Researcher: The target is a DUF664 domain-containing protein from Brevibacterium.

Target sequence: MNGTQVLTEAAGRISGLAEQLKNISPQQLNAHLGGHPNAIAWQLWHTGREIDIQVVEMTGGTEVWESVGFAEKTGLGAKGTELGLGHSPEDAWAIHGEDPRVFVEYAQAAAQVLVDYIATLHDDDLDAIVDDRWDPPVSRGTRLVSIIEDATIHLGQALFILGAIAD

Starting minibinder: MSEEEYKEILKAAEEFYEKKIEDALNGGFTYSERKRIGVMILMEFKEKLKTKYKPDEEEFKELVKRFNEYLKEALEV

Here is the predicted structure of the unmutated complex.
Amino acid sequence: MNGTQVLTEAAGRISGLAEQLKNISPQQLNAHLGGHPNAIAWQLWHTGREIDIQVVEMTGGTEVWESVGFAEKTGLGAKGTELGLGHSPEDAWAIHGEDPRVFVEYAQAAAQVLVDYIATLHDDDLDAIVDDRWDPPVSRGTRLVSIIEDATIHLGQALFILGAIAD
Amino acid sequence: MSEEEYKEILKAAEEFYEKKIEDALNGGFTYSERKRIGVMILMEFKEKLKTKYKPDEEEFKELVKRFNEYLKEALEV
Repeated sequence: MNGTQVLTEAAGRISGLAEQLKNISPQQLNAHLGGHPNAIAWQLWHTGREIDIQVVEMTGGTEVWESVGFAEKTGLGAKGTELGLGHSPEDAWAIHGEDPRVFVEYAQAAAQVLVDYIATLHDDDLDAIVDDRWDPPVSRGTRLVSIIEDATIHLGQALFILGAIAD
Repeated sequence: MSEEEYKEILKAAEEFYEKKIEDALNGGFTYSERKRIGVMILMEFKEKLKTKYKPDEEEFKELVKRFNEYLKEALEV
């Protein structure tokens, strides 16, 4: 198994994590566990956004946020175009929705874009520097690992919230 | 620029970003996400240095170095 095959395996698991949230209620989607501003809606939305934006930063293409029209479908409009990094409590609280399935759909659509992108790569592509604004510079491989890690952690946070509020 | 002036500039920046750093630590963000937040803050600081304080090359490099060290420690990256 080579580097791109390992990345494909890890990235391919994201959609299954999101799938576990497909049947939650709108109340569960928008619940604030312990008063924390980041509901499951925020977790699903941010997962989709961080994948979508960061893959497009490498490909130069069009985000599925735009091409499918998720601003309208989620009901988030222009507010949903953000990434969510460093959201204040007020900004995070404002991320809510009426239809949990649309939020899951977005996270899964973004995850598919990631899997498809990795499938275009060869191992030699992973060493290229894609971000030199920080020290050390970030390689494509390192960026892909972070995208997958971020998605997995935030979906884990969503599943924890679901388990905690279910009872 | 004197050492006292450096410390004053850095202290003002630390105070200005204190809330954003607190939100980054409490928002459930990952290690890599906190790094990206740090990059965004550092870029803003560089622009503020150029427009407000107009340091020479050596002063700019020193202020950026010190603020970057602060950000890494404060954001746990």

Modeller: All structures and outcomes here are computed predictions, not experimental measurements.

Researcher: What comes of changing the binder's K to Y at position 20, D to V at position 23 and V to F at position 39?

Modeller: The predicted effect is strongly negative. Binder K20 and D23, in helix 1, only graze the target, while V39 in helix 2 rests against target R133 and W134. Phenylalanine may be too bulky there, but the variant has no reliable placement, and no single replacement can be blamed.

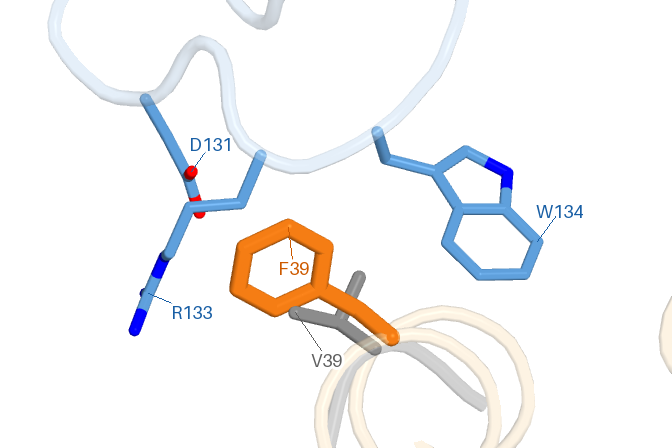
V to F at position 39, overlaid on the earlier pose, with the old side chain gray, the new orange, and target D131, R133 and W134 blue. The close-ups each come from a single predicted structure, whose polar contacts are dashed; some don't hold up in repeat predictions, and the text doesn't count them.

Researcher: How about D to Y at position 23, Y to A at position 31 and N to Q at position 68, one in each helix?

Modeller: This also has a strongly negative predicted effect. Binder D23 skims the target's G86 to P89 loop, N68 brushes target W134, and Y31 makes no lasting contact. Such light contacts don't explain why the binding mode becomes uncertain.

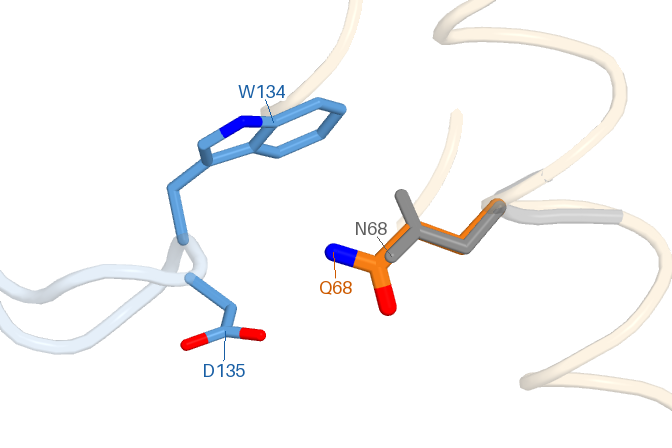
N to Q at position 68, overlaid on the earlier pose, near target W134 and D135.

Researcher: Within helix 2, what about E to Y at position 33, R to M at position 36 and M to Q at position 43?

Modeller: The prediction is strongly negative, with no dependable pose. In the baseline, binder E33 hydrogen-bonds to target H46 and H154, and binder R36 forms a salt bridge with target E57. Removing those charged groups probably matters more than changing the peripheral M43.

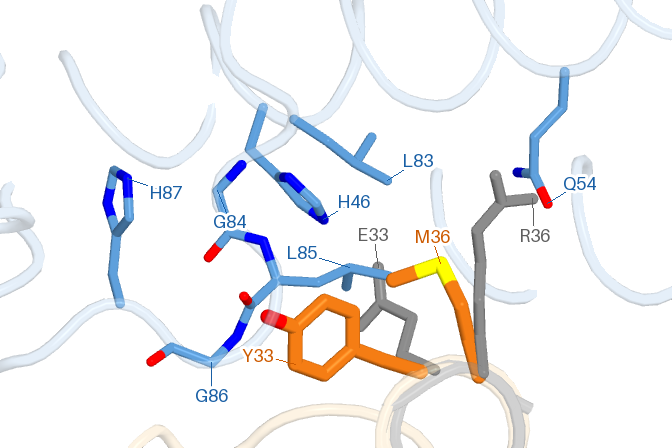
E to Y at position 33 and R to M at position 36, overlaid on the earlier pose, with target H46, Q54 and L85.

Researcher: And T to S at position 30, R to A at position 36 and I to F at position 37?

Modeller: Their predicted effect is strongly negative. The binder's loop residue T30 hydrogen-bonds to target D150 and lies against I153, while binder I37 covers target L85 and G86. The new pose is uncertain, but serine lacks threonine's methyl, alanine cannot form arginine's salt bridge, and phenylalanine may crowd the target loop.

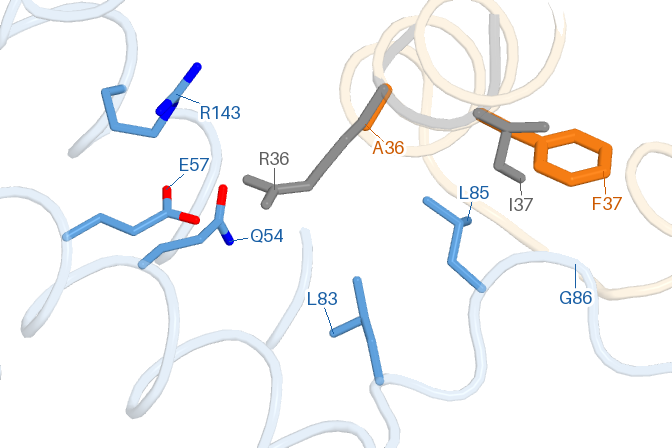
R to A at position 36 and I to F at position 37, with target E57, L85 and G86.

Researcher: What follows from S to N at position 32, K to R at position 35 and M to A at position 43?

Modeller: The predicted effect is positive, and all three enter the baseline. Binder S32 hydrogen-bonds to target D150; the longer N32 keeps that bond, bonds to E149 too and touches S146, which plausibly helps. Binder R35 lies against target W134 as lysine does, and A43 gives up only a faint contact.

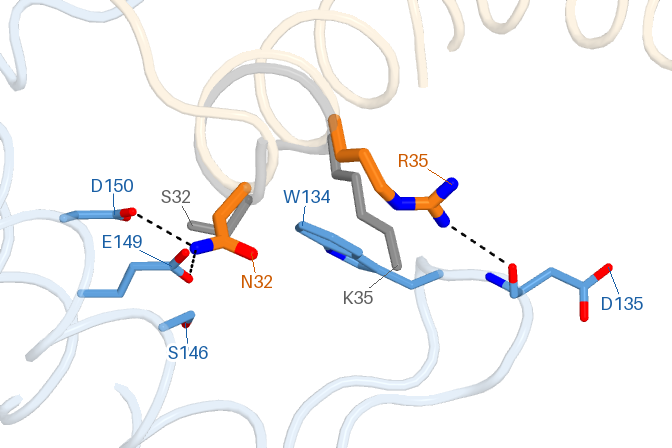
S to N at position 32 and K to R at position 35, with target W134, S146, E149 and D150.

Researcher: From that baseline, how do E to W at position 33, R to Y at position 35 and R to H at position 36 fare?

Modeller: A large negative effect is predicted, and the binder has no trustworthy placement. Tryptophan cannot mimic glutamate's carboxylate at the target histidines. The new histidine, shorter than arginine and mostly neutral, probably cannot maintain binder R36's links to target Q54 and E57.

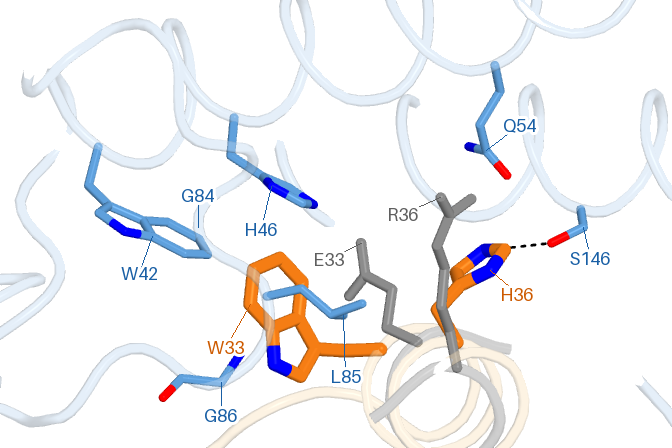
E to W at position 33 and R to H at position 36, with target H46, Q54 and L85.

Researcher: What about E to Q at position 14, N to Q at position 68 and E to G at position 76?

Modeller: The predicted effect is about neutral, so the baseline stays. Binder positions 14 and 76 make no stable target contact before or after. Binder Q68 and L42 now reach target W134, without an evident net benefit.

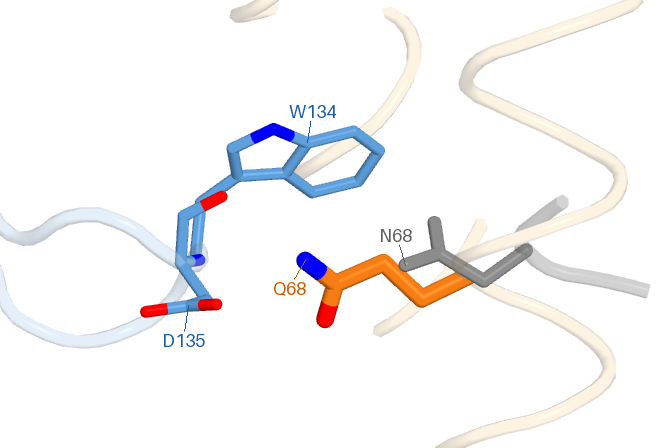
N to Q at position 68, beside target W134 and D135.

Researcher: Suppose the replacements are E to Q at position 33, R to E at position 36 and I to S at position 37.

Modeller: The effect is predicted to be strongly negative, leaving no convincing pose. Reversing the charge at binder position 36 would set an acid near target E57. Binder Q33 also loses its charge, and S37 offers little hydrophobic surface to target L85. Any of these could contribute.

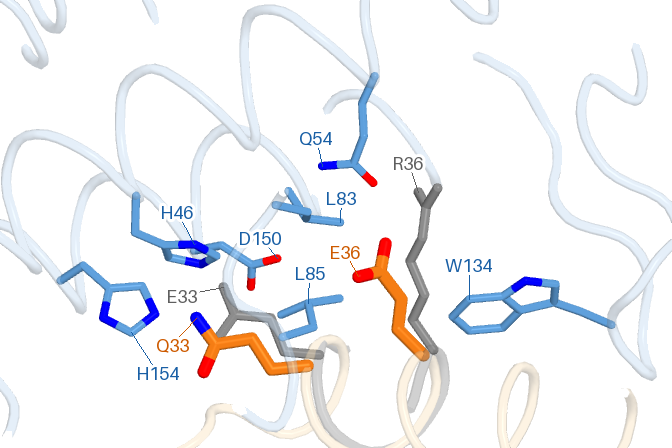
R to E at position 36 and E to Q at position 33, overlaid on the earlier pose, with target H46, Q54 and H154.

Researcher: What happens with Y to A at position 31, A to E at position 43 and N to Q at position 68?

Modeller: This round has a positive predicted effect and becomes the baseline. Binder E43 now meets target R133, a suitable neighbour for an acid. Binder Q68 rests on target W134 and hydrogen-bonds to the D135 backbone, while position 31 still has no stable contact. Q68 also appears in a neutral and a strongly negative round, so it cannot take the credit alone.

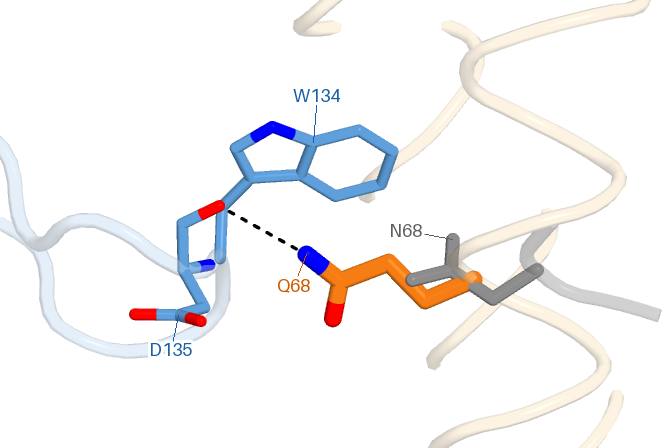
N to Q at position 68, with target W134 and D135.

Researcher: And E to H at position 33, I to E at position 37 and Q to E at position 68?

Modeller: These are strongly negative in the prediction, with an unresolved binding mode. The binder loses the carboxylate facing target H46 and H154, and would place new acids beside hydrophobic L85 and acidic D135 on the target. Each is a plausible mismatch.

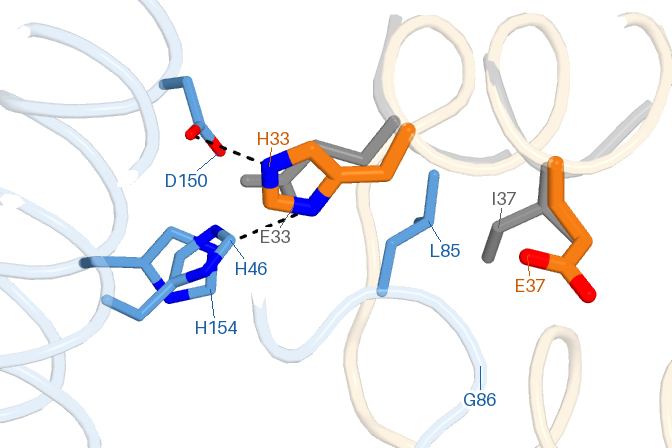
E to H at position 33 and I to E at position 37, with target H46, L85 and H154.

Researcher: How about E to D at position 33, R to Y at position 35 and V to P at position 77, the binder's C-terminus?

Modeller: The predicted effect is strongly negative. Binder D33 still bonds to target H46 and H154, Y35 keeps target W134 and adds a bond to D131, and P77 loses only a glancing contact. However, binder N32 loses its hydrogen bonds to target E149 and D150. Perhaps the shorter acid shifts helix 2 to reach the histidines.

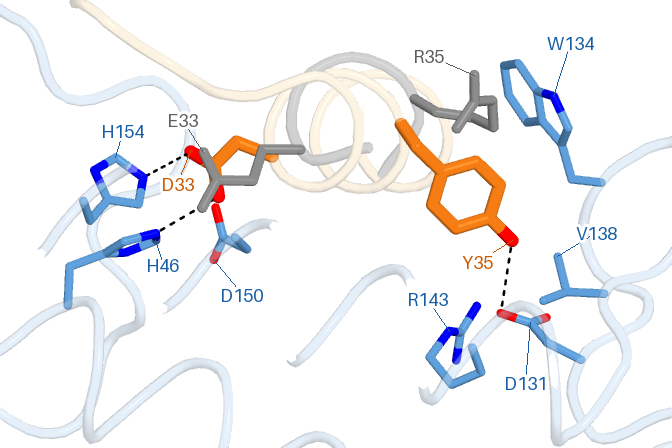
E to D at position 33 and R to Y at position 35, with target H46, D131, W134 and H154.

Researcher: What do G to L at position 27, G to M at position 38 and K to N at position 72 do?

Modeller: Together they have a negative predicted effect. Binder L27, in helix 1, gains packing against target H36, P37 and P89, while M38 finds no steady partner. In helix 3, N72 loses lysine's contacts with target W134 and the D135 backbone. Binder L42 and Q68 also leave W134, so losses along that loop may outweigh the gain.

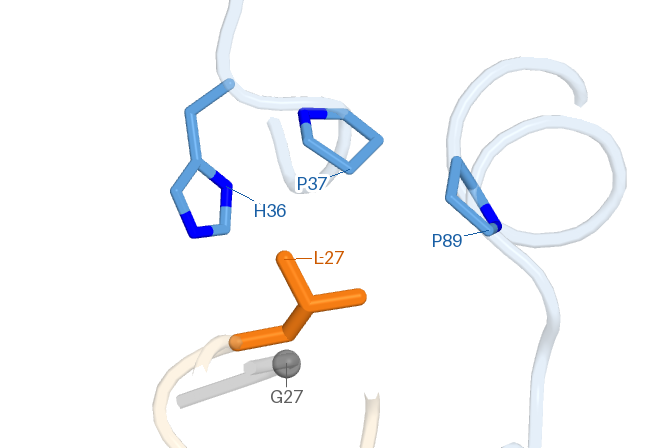
G to L at position 27, with target H36, P37 and P89.

Researcher: Consider E to T at position 33, E to Q at position 43 and Q to E at position 68.

Modeller: The predicted effect is large and negative, and no reliable pose emerges. Threonine is probably too short to span target H46 and H154. The other replacements remove an acid near target R133 and add one near D135, which may compound the loss.

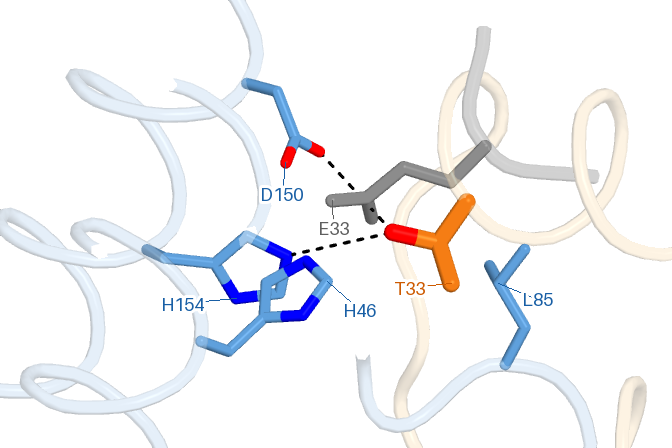
E to T at position 33, with target H46, L85, D150 and H154.

Researcher: What about E to Y at position 33, I to V at position 37 and Q to H at position 68?

Modeller: The prediction is again strongly negative. Binder Y33 bonds to the backbone of target G84 and G86 instead of the histidines. The smaller V37 keeps target L85 but loses G86, and binder H68 touches target W134 and D135 without the backbone bond. The new hydrogen bonds appear to be poor substitutes for the old.

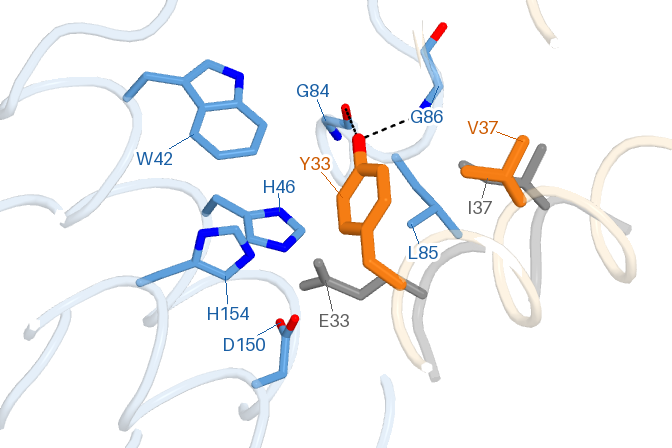
E to Y at position 33 and I to V at position 37, with target H46, G84, L85, G86 and H154.

Researcher: And G to L at position 38, L to I at position 42 and Q to V at position 68?

Modeller: Essentially no change is predicted, and the baseline is kept. Binder L38 gains contact with target W134 as positions 42 and 68 lose it, so one hydrophobic contact may compensate for others. The bonds to the target's D135 backbone and binder E43's contact with target R133 also go, suggesting they are dispensable here.

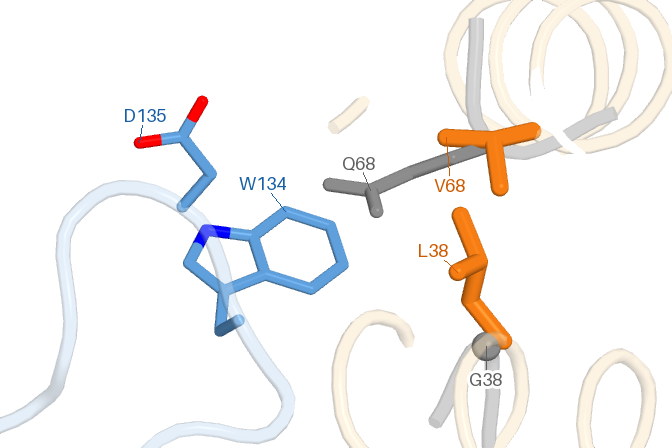
Q to V at position 68 and G to L at position 38, with target W134 and D135.

Researcher: How do E to D at position 33, I to A at position 37 and V to A at position 77 fare?

Modeller: Their predicted effect is strongly negative. Binder D33 retains the histidine bonds, but A37 hardly reaches target L85, and A77 has no lasting contact. As in the other aspartate variant, binder N32 loses its bonds to target E149 and D150, suggesting that length matters at position 33 as well as charge.

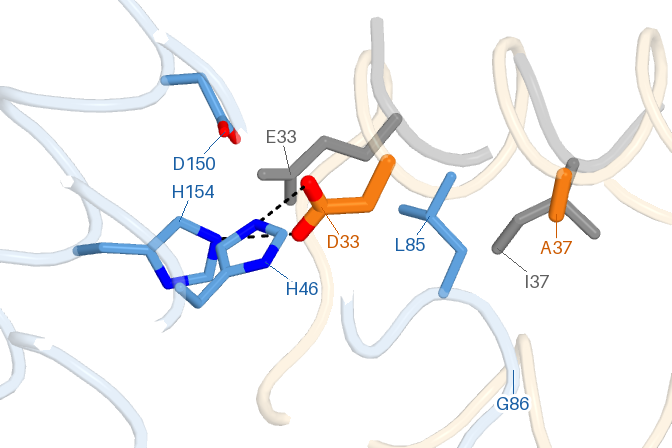
E to D at position 33 and I to A at position 37, with target H46, L85, D150 and H154.

Researcher: What comes of D to I at position 23, N to S at position 32 and K to R at position 50?

Modeller: A negative effect is predicted. Binder S32 keeps a bond to target D150 but loses asparagine's reach to E149 and S146, a likely cause. Binder I23 also has looser contact with target S88 than aspartate does, while position 50 stays off the interface.

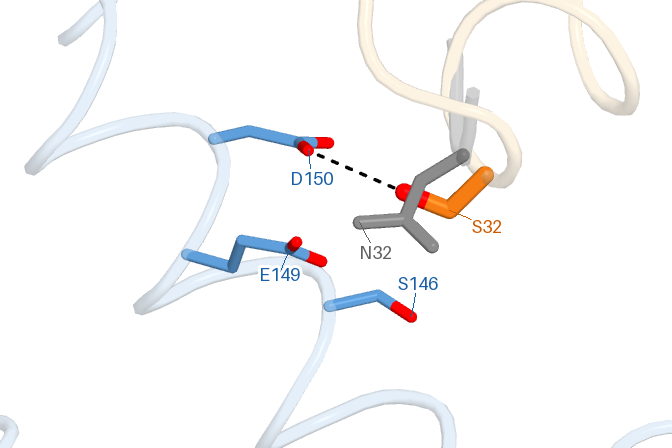
N to S at position 32, with target S146, E149 and D150.

Researcher: And N to I at position 26, T to W at position 30 and R to F at position 35?

Modeller: The predicted effect is strongly negative, with no credible placement. Binder N26 only brushes target H36, and R35 lies on target W134. Tryptophan at position 30 is the likeliest problem, since it removes the hydroxyl bonded to target D150 and adds bulk beside I153, though this round doesn't isolate it.

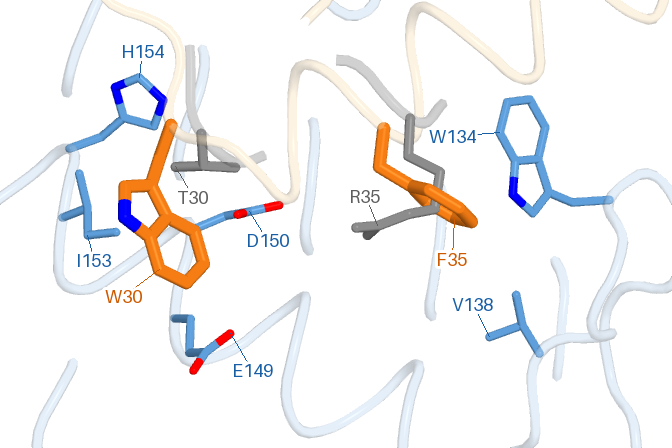
T to W at position 30 and R to F at position 35, with target W134, D150 and I153.

Researcher: Which design is best overall?

Modeller: The baseline from round nine, whose predicted effect relative to the start is strongly positive. It carries A31, N32, R35, E43 and Q68.

Final sequence: MSEEEYKEILKAAEEFYEKKIEDALNGGFTANERRRIGVMILEEFKEKLKTKYKPDEEEFKELVKRFQEYLKEALEV

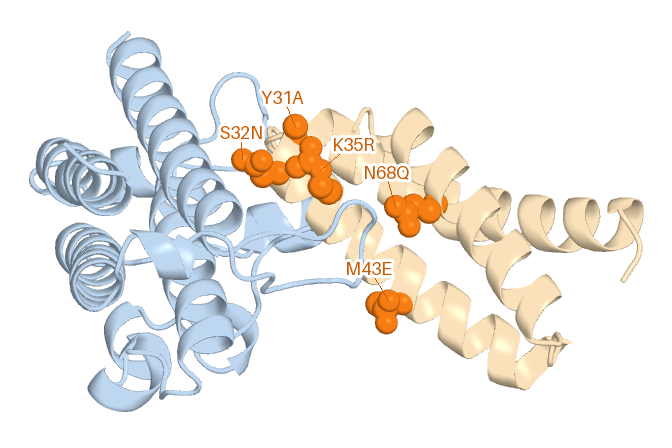
The final complex, with the target pale blue, the binder pale orange and side chains that differ from the start as orange spheres.

Researcher: What does this target want from a binder?

Modeller: The predictions favor a closely fitted polar core in helix 2: glutamate at binder position 33 for target H46 and H154, asparagine at 32 for target S146, E149 and D150, and arginine at 36 for target Q54 and E57. Every variant lacking E33 fares far worse, though each carries other replacements too.

Around that core, they favor a small hydroxyl-bearing T30 against target D150 and I153, with hydrophobic F29 and I37 covering target L85 and G86; F29 itself is never varied. Target W134 is surrounded by binder R35, V39, L42, Q68 and K72, whose hydrocarbon portions suit its ring, and this patch appears to tolerate some exchange of contacts.

The predictions disfavor combinations that shorten or neutralize E33, remove the positive charge at 36, put bulk at 30, make 37 small or polar, or strip packing from target W134 without replacing it.